# Substitutions in a nanobody against an anti-sigma-factor antagonist

A histidine on a helix stands out among the leucines of this binding site on the anti-sigma-factor antagonist from Magnetococcus. The binder is a nanobody with three binding loops, CDR1, CDR2 and CDR3. All structures and outcomes here are computed predictions, untested by experiment.

Target sequence: MFELHVEGSSARLQLTGDLTIQQAAELKESCVQAVQSGDSLVLNLSGVTRIDLAGLQILCAMHRALVDEGKSLTLQGEIPKPFKETVHIAGFQGCLSADQTRLWK

Starting nanobody: QVQLQESGGGLVAAGGSLRLSCAASGNIDNFIIMGWYRQAPGKERELVASIFINGRTKYADSVKGRFTISRDNAKNTVYLAMASLKPEDTAVYYCAAVPGGFLIPKGDEPSDYDYWGQGTQVTVSS

Predicted starting complex, target first:
């Protein structure tokens, strides 16, 4: 379940459940809308149960779009512990800095 | 290790100008945000200006129109041009930076920044 709430220049994107290849079309659409909806994006991943390479690539594309437009991306809530390992193993460096340890500040 | 080094501080008369520089060294990629903070004696560290990798800038209200932040991405260097200086601008000025990562903080708070310089003293005499 992917919910986007826009208030003024701020957007909040809540992602719940699986972010896998099976959800890729819905996730991509939600991320595109989120990028277009304001100057800042607050992302809540606390309800995410699984993520695979397809999910990570879509989030990476969203990150790149926000950087290109000079928009912020902040986190609300906690990131489940398995995310750090999945992000590291999946090689998320292609959309981010070479400092792999900083993917999830 | 990433290190930030400020330069250009000093003593200047009110109404004068200074230009601060902050150069990054170490094994680093581009910083997504660079900025300047200042701390006067007995006060909290406060944002002066920040600049995003795409050129977007933010300024504290107290310095708008007098200070200009700029950056050279090829050199990982940030600058602060300070004009029309006032005694209340007297502070230690700190360079700060956010390395690339998935999250893109706003750059408005000290907790947003991972790397900090040692600071350079700016003293504006009346």
């Amino acid at each position: 379940m992917f919910e986007l709430h826009v208030e003024g220049s701020s957007a909040r994107l809540q992602l719940t459940g699986d972010l896998t290849i099976q959800q890729a079309a819905e996730l991509k659409e939600s991320c595109v809308q989120a990028v277009q909806s304001g100057d800042s994006l607050v992302l809540n991943l606390s309800g995410v149960t699984r993520i695979d390479l397809a999910g990570l690539q879509i989030l990476c594309a969203m990150h790149r779009a926000l950087v290109d437009e000079g928009k912020s991306l902040t986190l609300q809530g906690e990131i489940p512990k398995p995310f750090k390992e999945t992000v590291h193993i999946a090689g998320f460096q292609g959309c981010l800095s070479a400092d792999q340890t900083r993917l999830w500040k | 290790q990433v290190q930030l080094q400020e330069s250009g501080g000093g003593l200047v008369a009110a109404g004068g100008s200074l230009r601060l520089s902050c150069a990054a060294s170490g094994n680093i990629d581009n910083f997504i945000i660079m900025g300047w903070y200042r701390q006067a004696p007995g006060k909290e560290r406060e944002l002066v200006a920040s600049i995003f990798i795409n050129g977007r800038t933010k300024y504290a209200d107290s310095v708008k129109g007098r200070f200009t932040i700029s950056r050279d991405n090829a050199k990982n260097t940030v600058y602060l041009a300070m004009a029309s200086l006032k005694p209340e601008d007297t502070a230690v000025y700190y360079c700060a930076a956010v390395p690339g990562g998935f999250l893109i903080p706003k750059g408005d708070e000290p907790s947003d920044y991972d790397y900090w310089g040692q600071g350079t003293q700016v003293t504006v005499s009346s």

Residues are numbered sequentially along each chain, without an antibody numbering scheme. At the start, the binder's Phe102 and Ile104 both touch that histidine, the target's His63. Each step modifies the incumbent, the best design so far, and is judged against it.

## Step 1

Are isoleucine 53 to proline and aspartate 114 to glutamate together predicted to weaken or strengthen binding?

Result: They weaken it greatly, and the starting design stays. The binder's Ile53 in CDR2 only grazes target Val67, while its Asp114 in CDR3 forms salt bridges with target Arg102 and Lys105. The variant cannot be placed reliably. Glutamate keeps the charge, whereas proline restricts the backbone and may distort CDR2, but this step does not separate them.

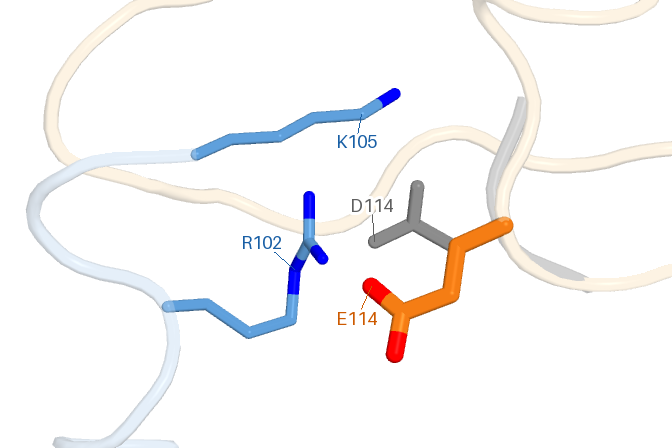
Aspartate 114 to glutamate, overlaid on the earlier pose, with the old side chain gray, the new one orange, and target Arg102 and Lys105 blue. Each close-up shows one of several predicted models, with close polar atoms joined by dashes; a bond that most other predictions lack is treated as absent in the text.

## Step 2

Are phenylalanine 52 to serine and aspartate 114 to phenylalanine likely to strengthen binding?

Result: No, predicted binding is far weaker. The incumbent's Phe52 in CDR2 rests against target Val67 and Gly70. Serine offers much less surface there, and phenylalanine at 114 cannot form salt bridges. Either loss could matter, and there is no dependable model of the complex to decide between them.

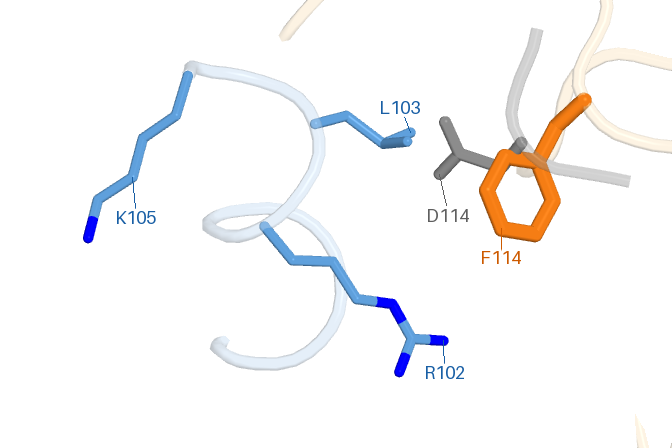
Aspartate 114 to phenylalanine, with target Arg102, Leu103 and Lys105.

## Step 3

Is the combination of aspartate 29 to tyrosine, isoleucine 104 to serine, aspartate 114 to asparagine and tyrosine 115 to glycine a predicted gain, loss or neutral change for binding?

Result: A large loss, with no trustworthy pose. The incumbent's Ile104 in CDR3 nestles against target His63, Leu66, Val67, Ser72 and Leu73, a largely nonpolar patch that serine probably fills poorly. Asparagine removes the charge at 114, and the other substitutions alter Asp29, which touches target Ala98, and Tyr115, which brushes target Arg102. No single substitution can be blamed.

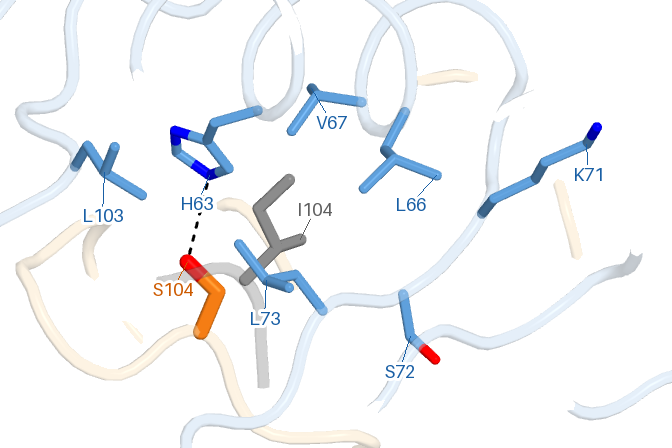
Isoleucine 104 to serine, with target His63, Leu66, Val67 and Leu73.

## Step 4

Is complex formation predicted to be favoured or disfavoured by phenylalanine 102 to lysine?

Result: Strongly disfavoured. The binder's Phe102 in CDR3 sits in a pocket formed by target Leu43, Leu59, His63, Leu73, Leu96 and Trp104. With lysine, no convincing complex emerges. The likely reason is that aromatic packing is lost and a charge is costly to bury among leucines.

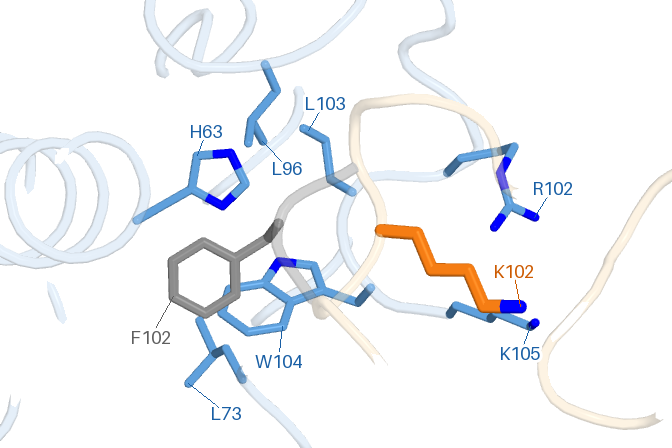
Phenylalanine 102 to lysine, overlaid on the earlier pose, with target His63, Leu73, Leu96 and Trp104.

## Step 5

Do glycine 101 to alanine and aspartate 114 to glutamate weaken or strengthen modelled binding?

Result: They strengthen it, and both enter the incumbent. In CDR3, Gly101 only skims the target, whereas Ala101 leans on target Arg102 and may stiffen the loop. Glu114 keeps the salt bridges to target Arg102 and Lys105, though the binder's Phe102 loses touch with target Leu96. Neither substitution earns sole credit, but glutamate's acceptance here points to proline as the trouble in step 1.

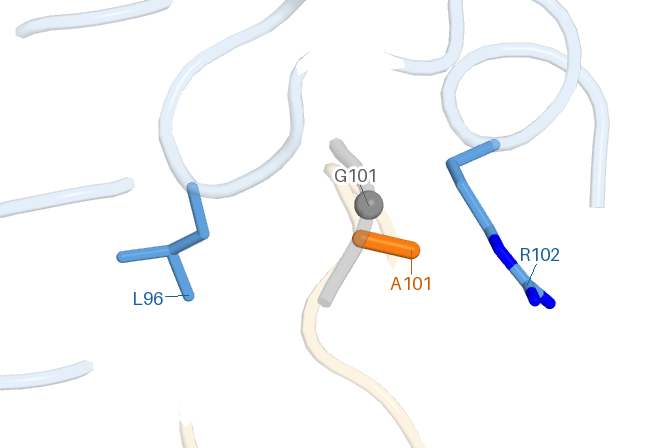
Glycine 101 to alanine, with target Leu96 and Arg102.

## Step 6

Is tyrosine 115 to phenylalanine likely to strengthen binding?

Result: No, it is predicted to be about neutral and is not kept. The incumbent's Tyr115 in CDR3 now hydrogen-bonds to target Arg102. Phenylalanine lacks the hydroxyl and makes only glancing contact, so that bond seems to contribute little.

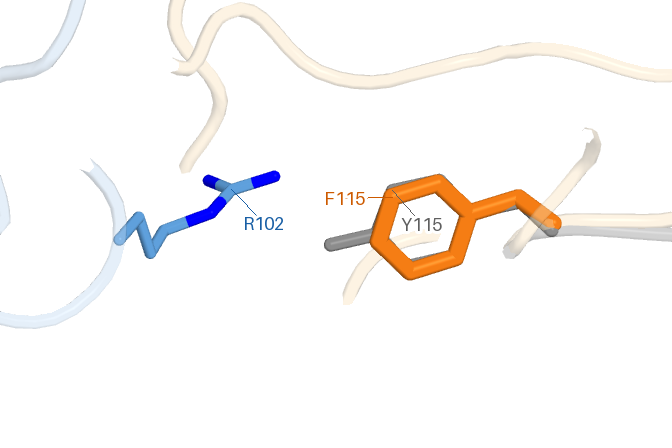
Tyrosine 115 to phenylalanine, with target Arg102.

## Step 7

For predicted binding, do phenylalanine 102 to tryptophan and lysine 106 to proline amount to a gain, a loss or no change?

Result: A large loss, leaving the binder's placement uncertain. Tryptophan may be too bulky for the space Phe102 occupies among target Leu43, His63 and Leu73. The binder's Lys106 hardly reaches target Ser40 and Ser72, but proline there could reshape CDR3, so the cause is unresolved.

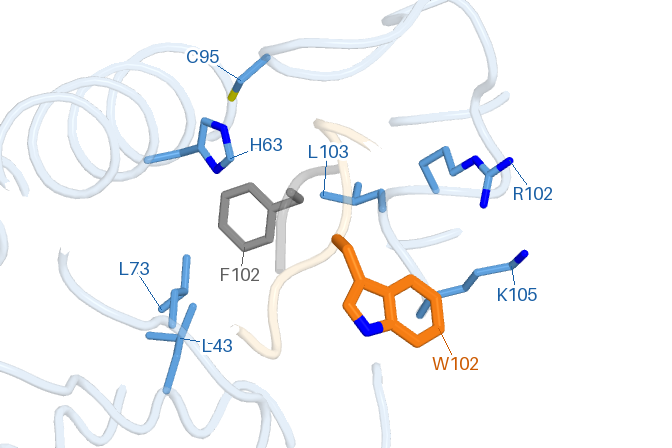
Phenylalanine 102 to tryptophan, overlaid on the earlier pose, with target Leu43, His63 and Leu73.

## Step 8

Is the modelled complex favoured or disfavoured by changing the binder's leucine 103 to lysine?

Result: Heavily disfavoured. This CDR3 leucine lies along the target strand of Leu73, Thr74 and Leu75, and the lysine variant finds no reliable fit. A positive charge may be poorly accommodated against this strand.

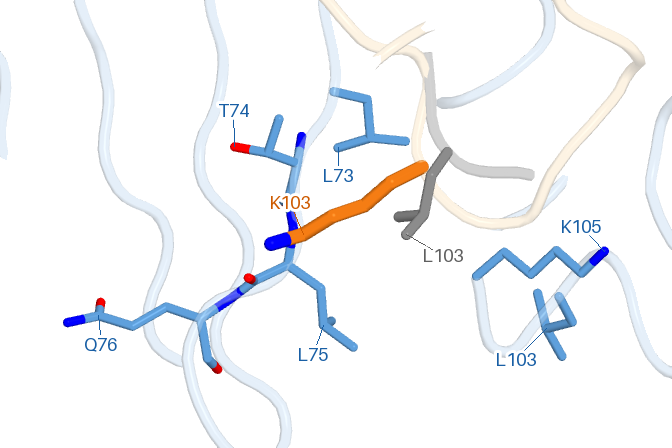
Leucine 103 to lysine, overlaid on the earlier pose, with target Leu73, Thr74 and Leu75.

## Step 9

Does isoleucine 32 to leucine weaken or strengthen predicted binding?

Result: Neither; it holds steady and the incumbent stays. Both side chains reach from CDR1 to target Val67, which apparently accepts either branching pattern.

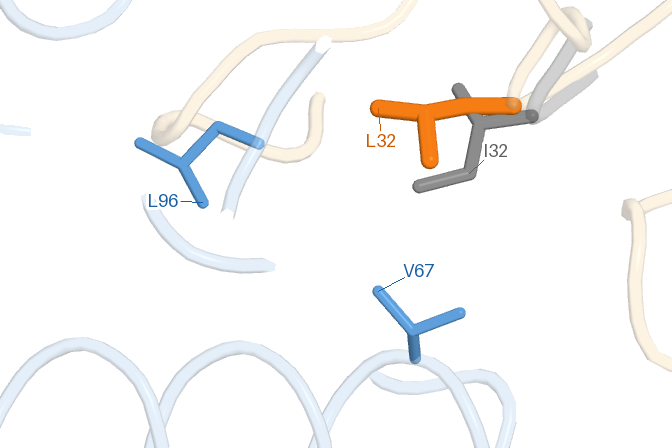
Isoleucine 32 to leucine, with target Val67 and Leu96.

## Step 10

Is phenylalanine 52 to arginine likely to strengthen binding?

Result: Yes, predicted binding improves, and Arg52 joins the incumbent. Phenylalanine touches target Val67 and Gly70. Arginine gives up the valine but stays against Gly70 and hydrogen-bonds to its backbone, suggesting that a long donor suits this target loop. The binder's Phe102 also regains contact with target Leu96.

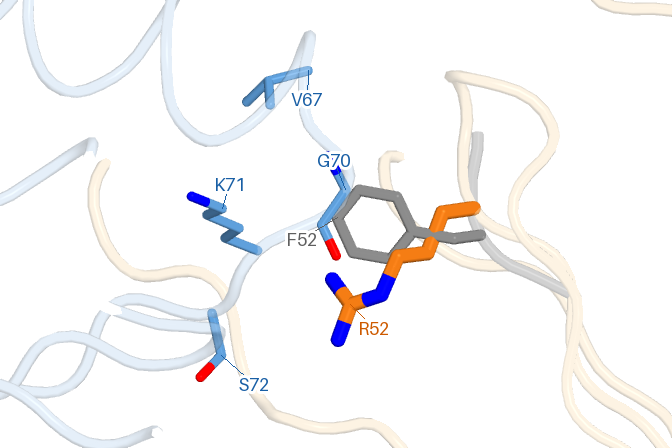
Phenylalanine 52 to arginine, with target Val67, Gly70, Lys71 and Ser72.

## Step 11

Which label fits the computed effect on binding of glycine 100 to methionine with leucine 103 to glutamine: gain, loss or neutral?

Result: Neutral, so the pair is not adopted. In CDR3, Gly100 scarcely meets target Trp104, while Met100 reaches target Val67. Gln103 trades packing on target Leu73 and Thr74 for a hydrogen bond to the backbone of Leu75, which it still touches. The binder's Ala101 gains a backbone hydrogen bond to target His63, and its Phe102 reaches target Leu75. Gains and losses may cancel.

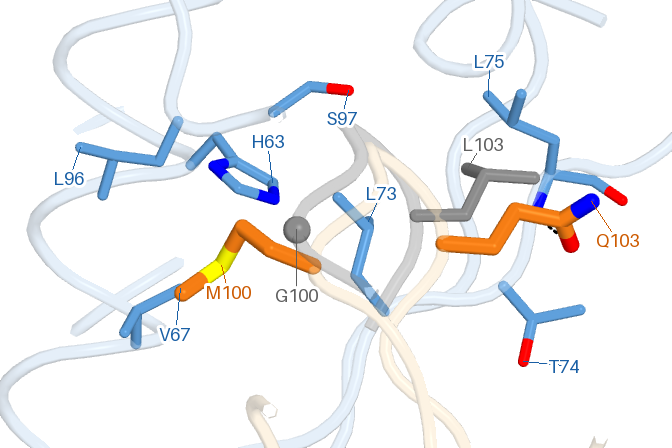
Leucine 103 to glutamine and glycine 100 to methionine, with target Val67, Leu73, Thr74 and Leu75.

## Step 12

Is complex formation expected to be favoured or disfavoured by aspartate 29 to glutamine, isoleucine 32 to valine, arginine 56 to lysine and leucine 103 to glutamine?

Result: Favoured, and all four pass into the incumbent. Gln103 again bonds to the backbone of target Leu75, the binder's Phe102 gains contact with that leucine, and the backbone of its Gly100 bonds to target Ser97. Position 29 has no lasting contact before or after, and Val32 loses target Val67. In CDR2, Lys56 still touches target Gly70 but lacks arginine's hydrogen bond to it and salt bridge to target Asp39. These mixed changes do not reveal which substitution helps.

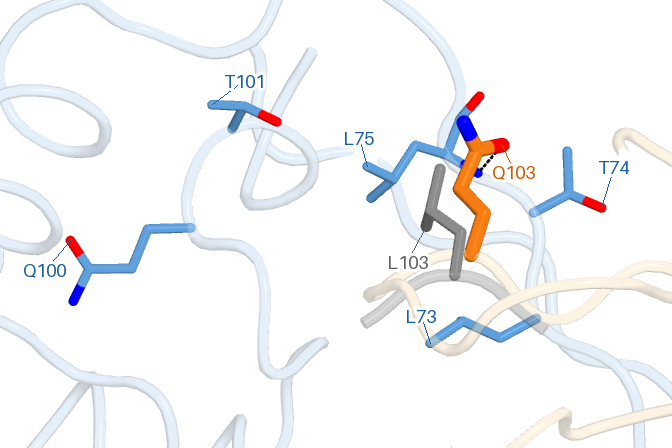
Leucine 103 to glutamine, with target Leu73, Thr74 and Leu75.

## Step 13

Does tyrosine 115 to valine weaken or strengthen computed binding?

Result: Neither, and tyrosine stays. Valine loses the hydrogen bond to target Arg102, while the binder's Gly100 and Phe102 gain backbone hydrogen bonds to target Arg102 and Leu103, respectively. As in step 6, the tyrosine's bond looks dispensable.

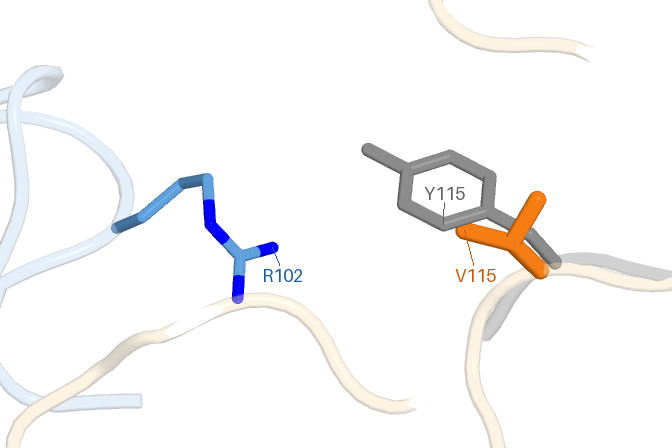
Tyrosine 115 to valine, with target Arg102.

## Step 14

Are arginine 52 to glutamine and isoleucine 104 to tryptophan likely to strengthen binding?

Result: No, predicted binding falls sharply, with no credible pose. The binder's Ile104 fits between the target's helix and strand, its backbone paired with that of target Leu73. Tryptophan may crowd that space, and glutamine at 52 may fall short of target Gly70. The two effects cannot be separated.

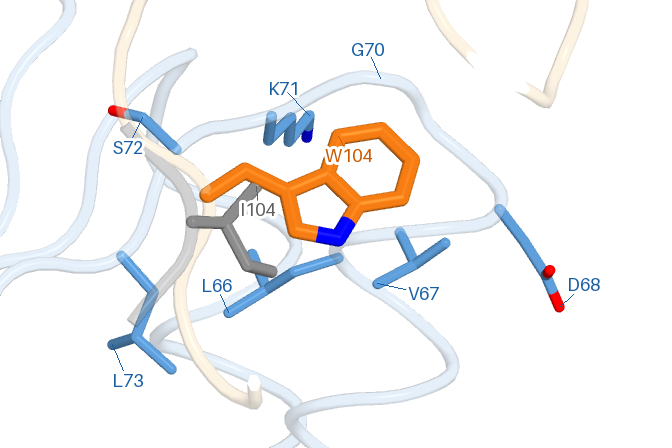
Isoleucine 104 to tryptophan, overlaid on the earlier pose, with target Leu66, Val67, Ser72 and Leu73.

## Step 15

Is glycine 100 to methionine with aspartate 108 to glutamate a gain, a loss or neutral for modelled binding?

Result: Neutral, and neither is kept. Met100 touches target Val67 in place of glycine's backbone bond to target Ser97, plausibly an even trade. Position 108 in CDR3 makes no persistent contact with either side chain.

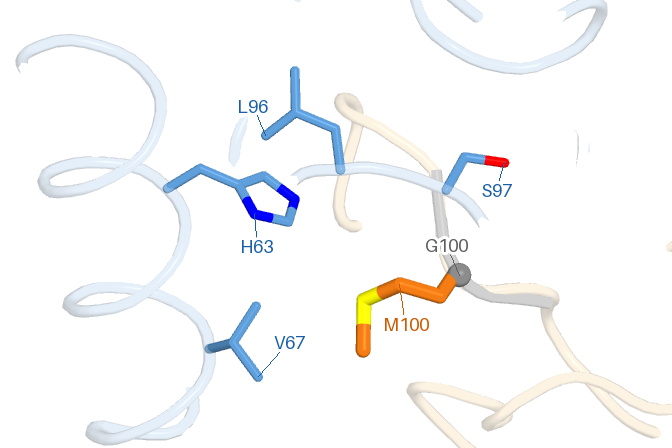
Glycine 100 to methionine, with target His63, Val67, Leu96 and Ser97.

## Step 16

Is complex formation favoured or disfavoured by aspartate 108 to glutamate alone?

Result: Neither; the prediction is essentially unchanged, and the incumbent stands. The side chain lengthens but keeps its charge and still does not engage the target. This suggests that methionine in step 15 is also roughly neutral.

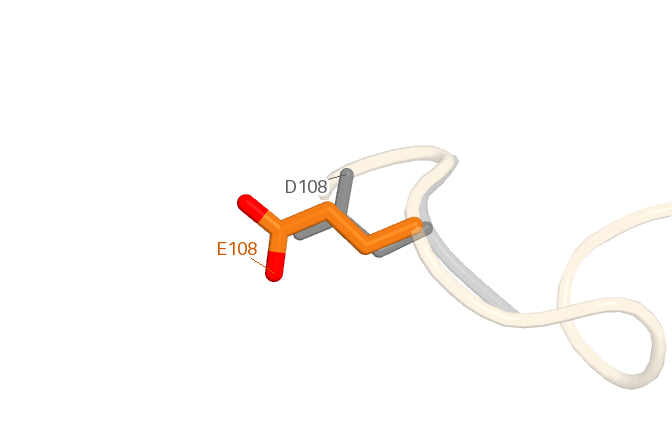
Aspartate 108 to glutamate, with no target residue near enough to draw.

## Step 17

Do phenylalanine 102 to aspartate and glutamate 114 to aspartate weaken or strengthen predicted binding?

Result: They weaken it severely, and no reliable complex is found. The incumbent's Glu114 pairs with target Arg102, as aspartate does in the starting design. Suspicion therefore falls on position 102, where a short, charged side chain replaces the ring in the hydrophobic pocket.

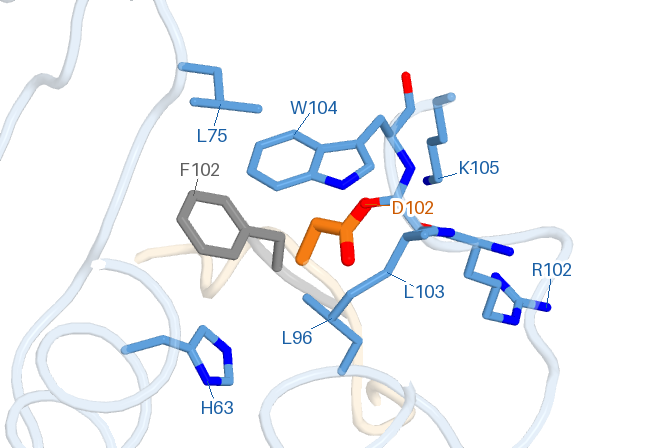
Phenylalanine 102 to aspartate, overlaid on the earlier pose, with target His63, Leu75, Leu96 and Trp104.

## Step 18

Are arginine 52 to proline and glycine 100 to serine likely to strengthen binding?

Result: No, modelled binding is much weaker, and the nanobody sits differently. Pro52 cannot donate arginine's hydrogen bond to target Gly70 and has no stable contact. Ser100 meets target Cys60 and Ala61 instead of Ser97, which may be a consequence of the shift rather than its cause.

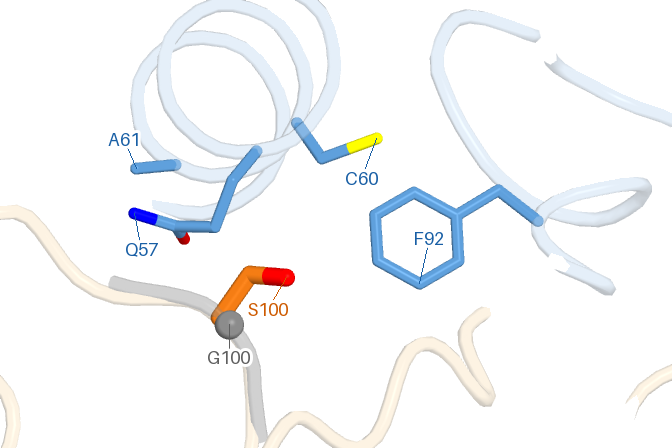
Glycine 100 to serine, with the earlier binder overlaid on the variant's pose beside target Gln57, Cys60, Ala61 and Phe92.

## Step 19

Do arginine 52 to glutamine, glycine 100 to asparagine, alanine 101 to threonine and phenylalanine 102 to leucine give a predicted gain, loss or no change in binding?

Result: A large loss, with no dependable placement. The substitutions put at risk the hydrogen bonds to target Gly70 and Ser97, the packing on target Arg102 and the filling of the pocket. Leucine is hydrophobic but may be too small to replace the ring, although four simultaneous changes leave that unproven.

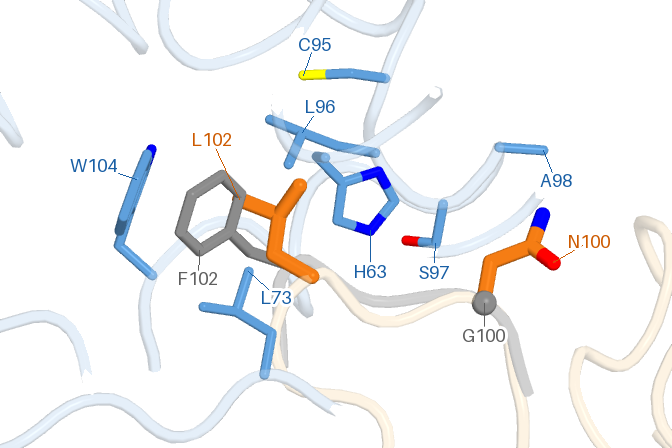
Phenylalanine 102 to leucine and glycine 100 to asparagine, overlaid on the earlier pose, with target His63, Leu73, Leu96, Ser97 and Trp104.

## The final design

The best design is the incumbent from step 12, with a confidently modelled interface and far better predicted binding than the start. It carries Gln29, Val32, Arg52, Lys56, Ala101, Gln103 and Glu114.

Final sequence: QVQLQESGGGLVAAGGSLRLSCAASGNIQNFVIMGWYRQAPGKERELVASIRINGKTKYADSVKGRFTISRDNAKNTVYLAMASLKPEDTAVYYCAAVPGAFQIPKGDEPSDYEYWGQGTQVTVSS

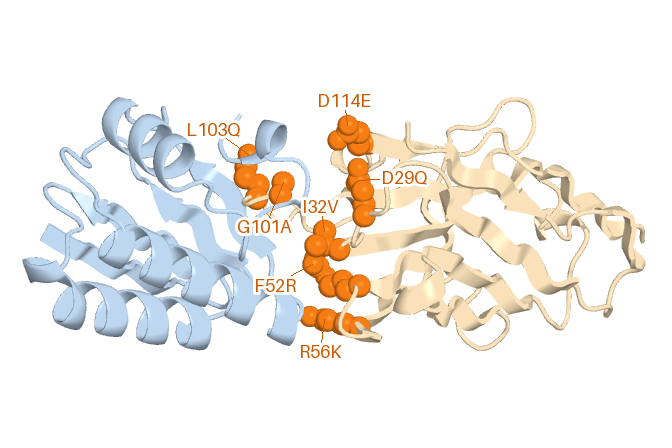
The whole final complex, with the target pale blue, the binder pale orange and side chains that differ from the start as orange spheres.

## What this target wants

The predictions favour a hydrophobic core supplied by CDR3. Phenylalanine at 102 fills the pocket of target Leu43, His63, Leu73, Leu75, Leu96 and Trp104, while isoleucine at 104 lies against the helix and pairs its backbone with target Leu73. Between them, binder position 103 accepts leucine or glutamine, but lysine fares badly.

Around that core, they favour arginine at 52 to bond with the backbone of target Gly70. The best designs also have a small alanine at 101 and an acid at 114, both meeting target Arg102. Binder positions 32, 108 and 115 tolerate modest changes, and 100 accepts methionine.

The clearest things to avoid are charge at binder position 102 and lysine at 103. Tryptophan or leucine at 102, serine or tryptophan at 104, loss of the acid at 114, and proline at 52, 53 or 106 also appear only in designs predicted to bind far worse, though always alongside other substitutions.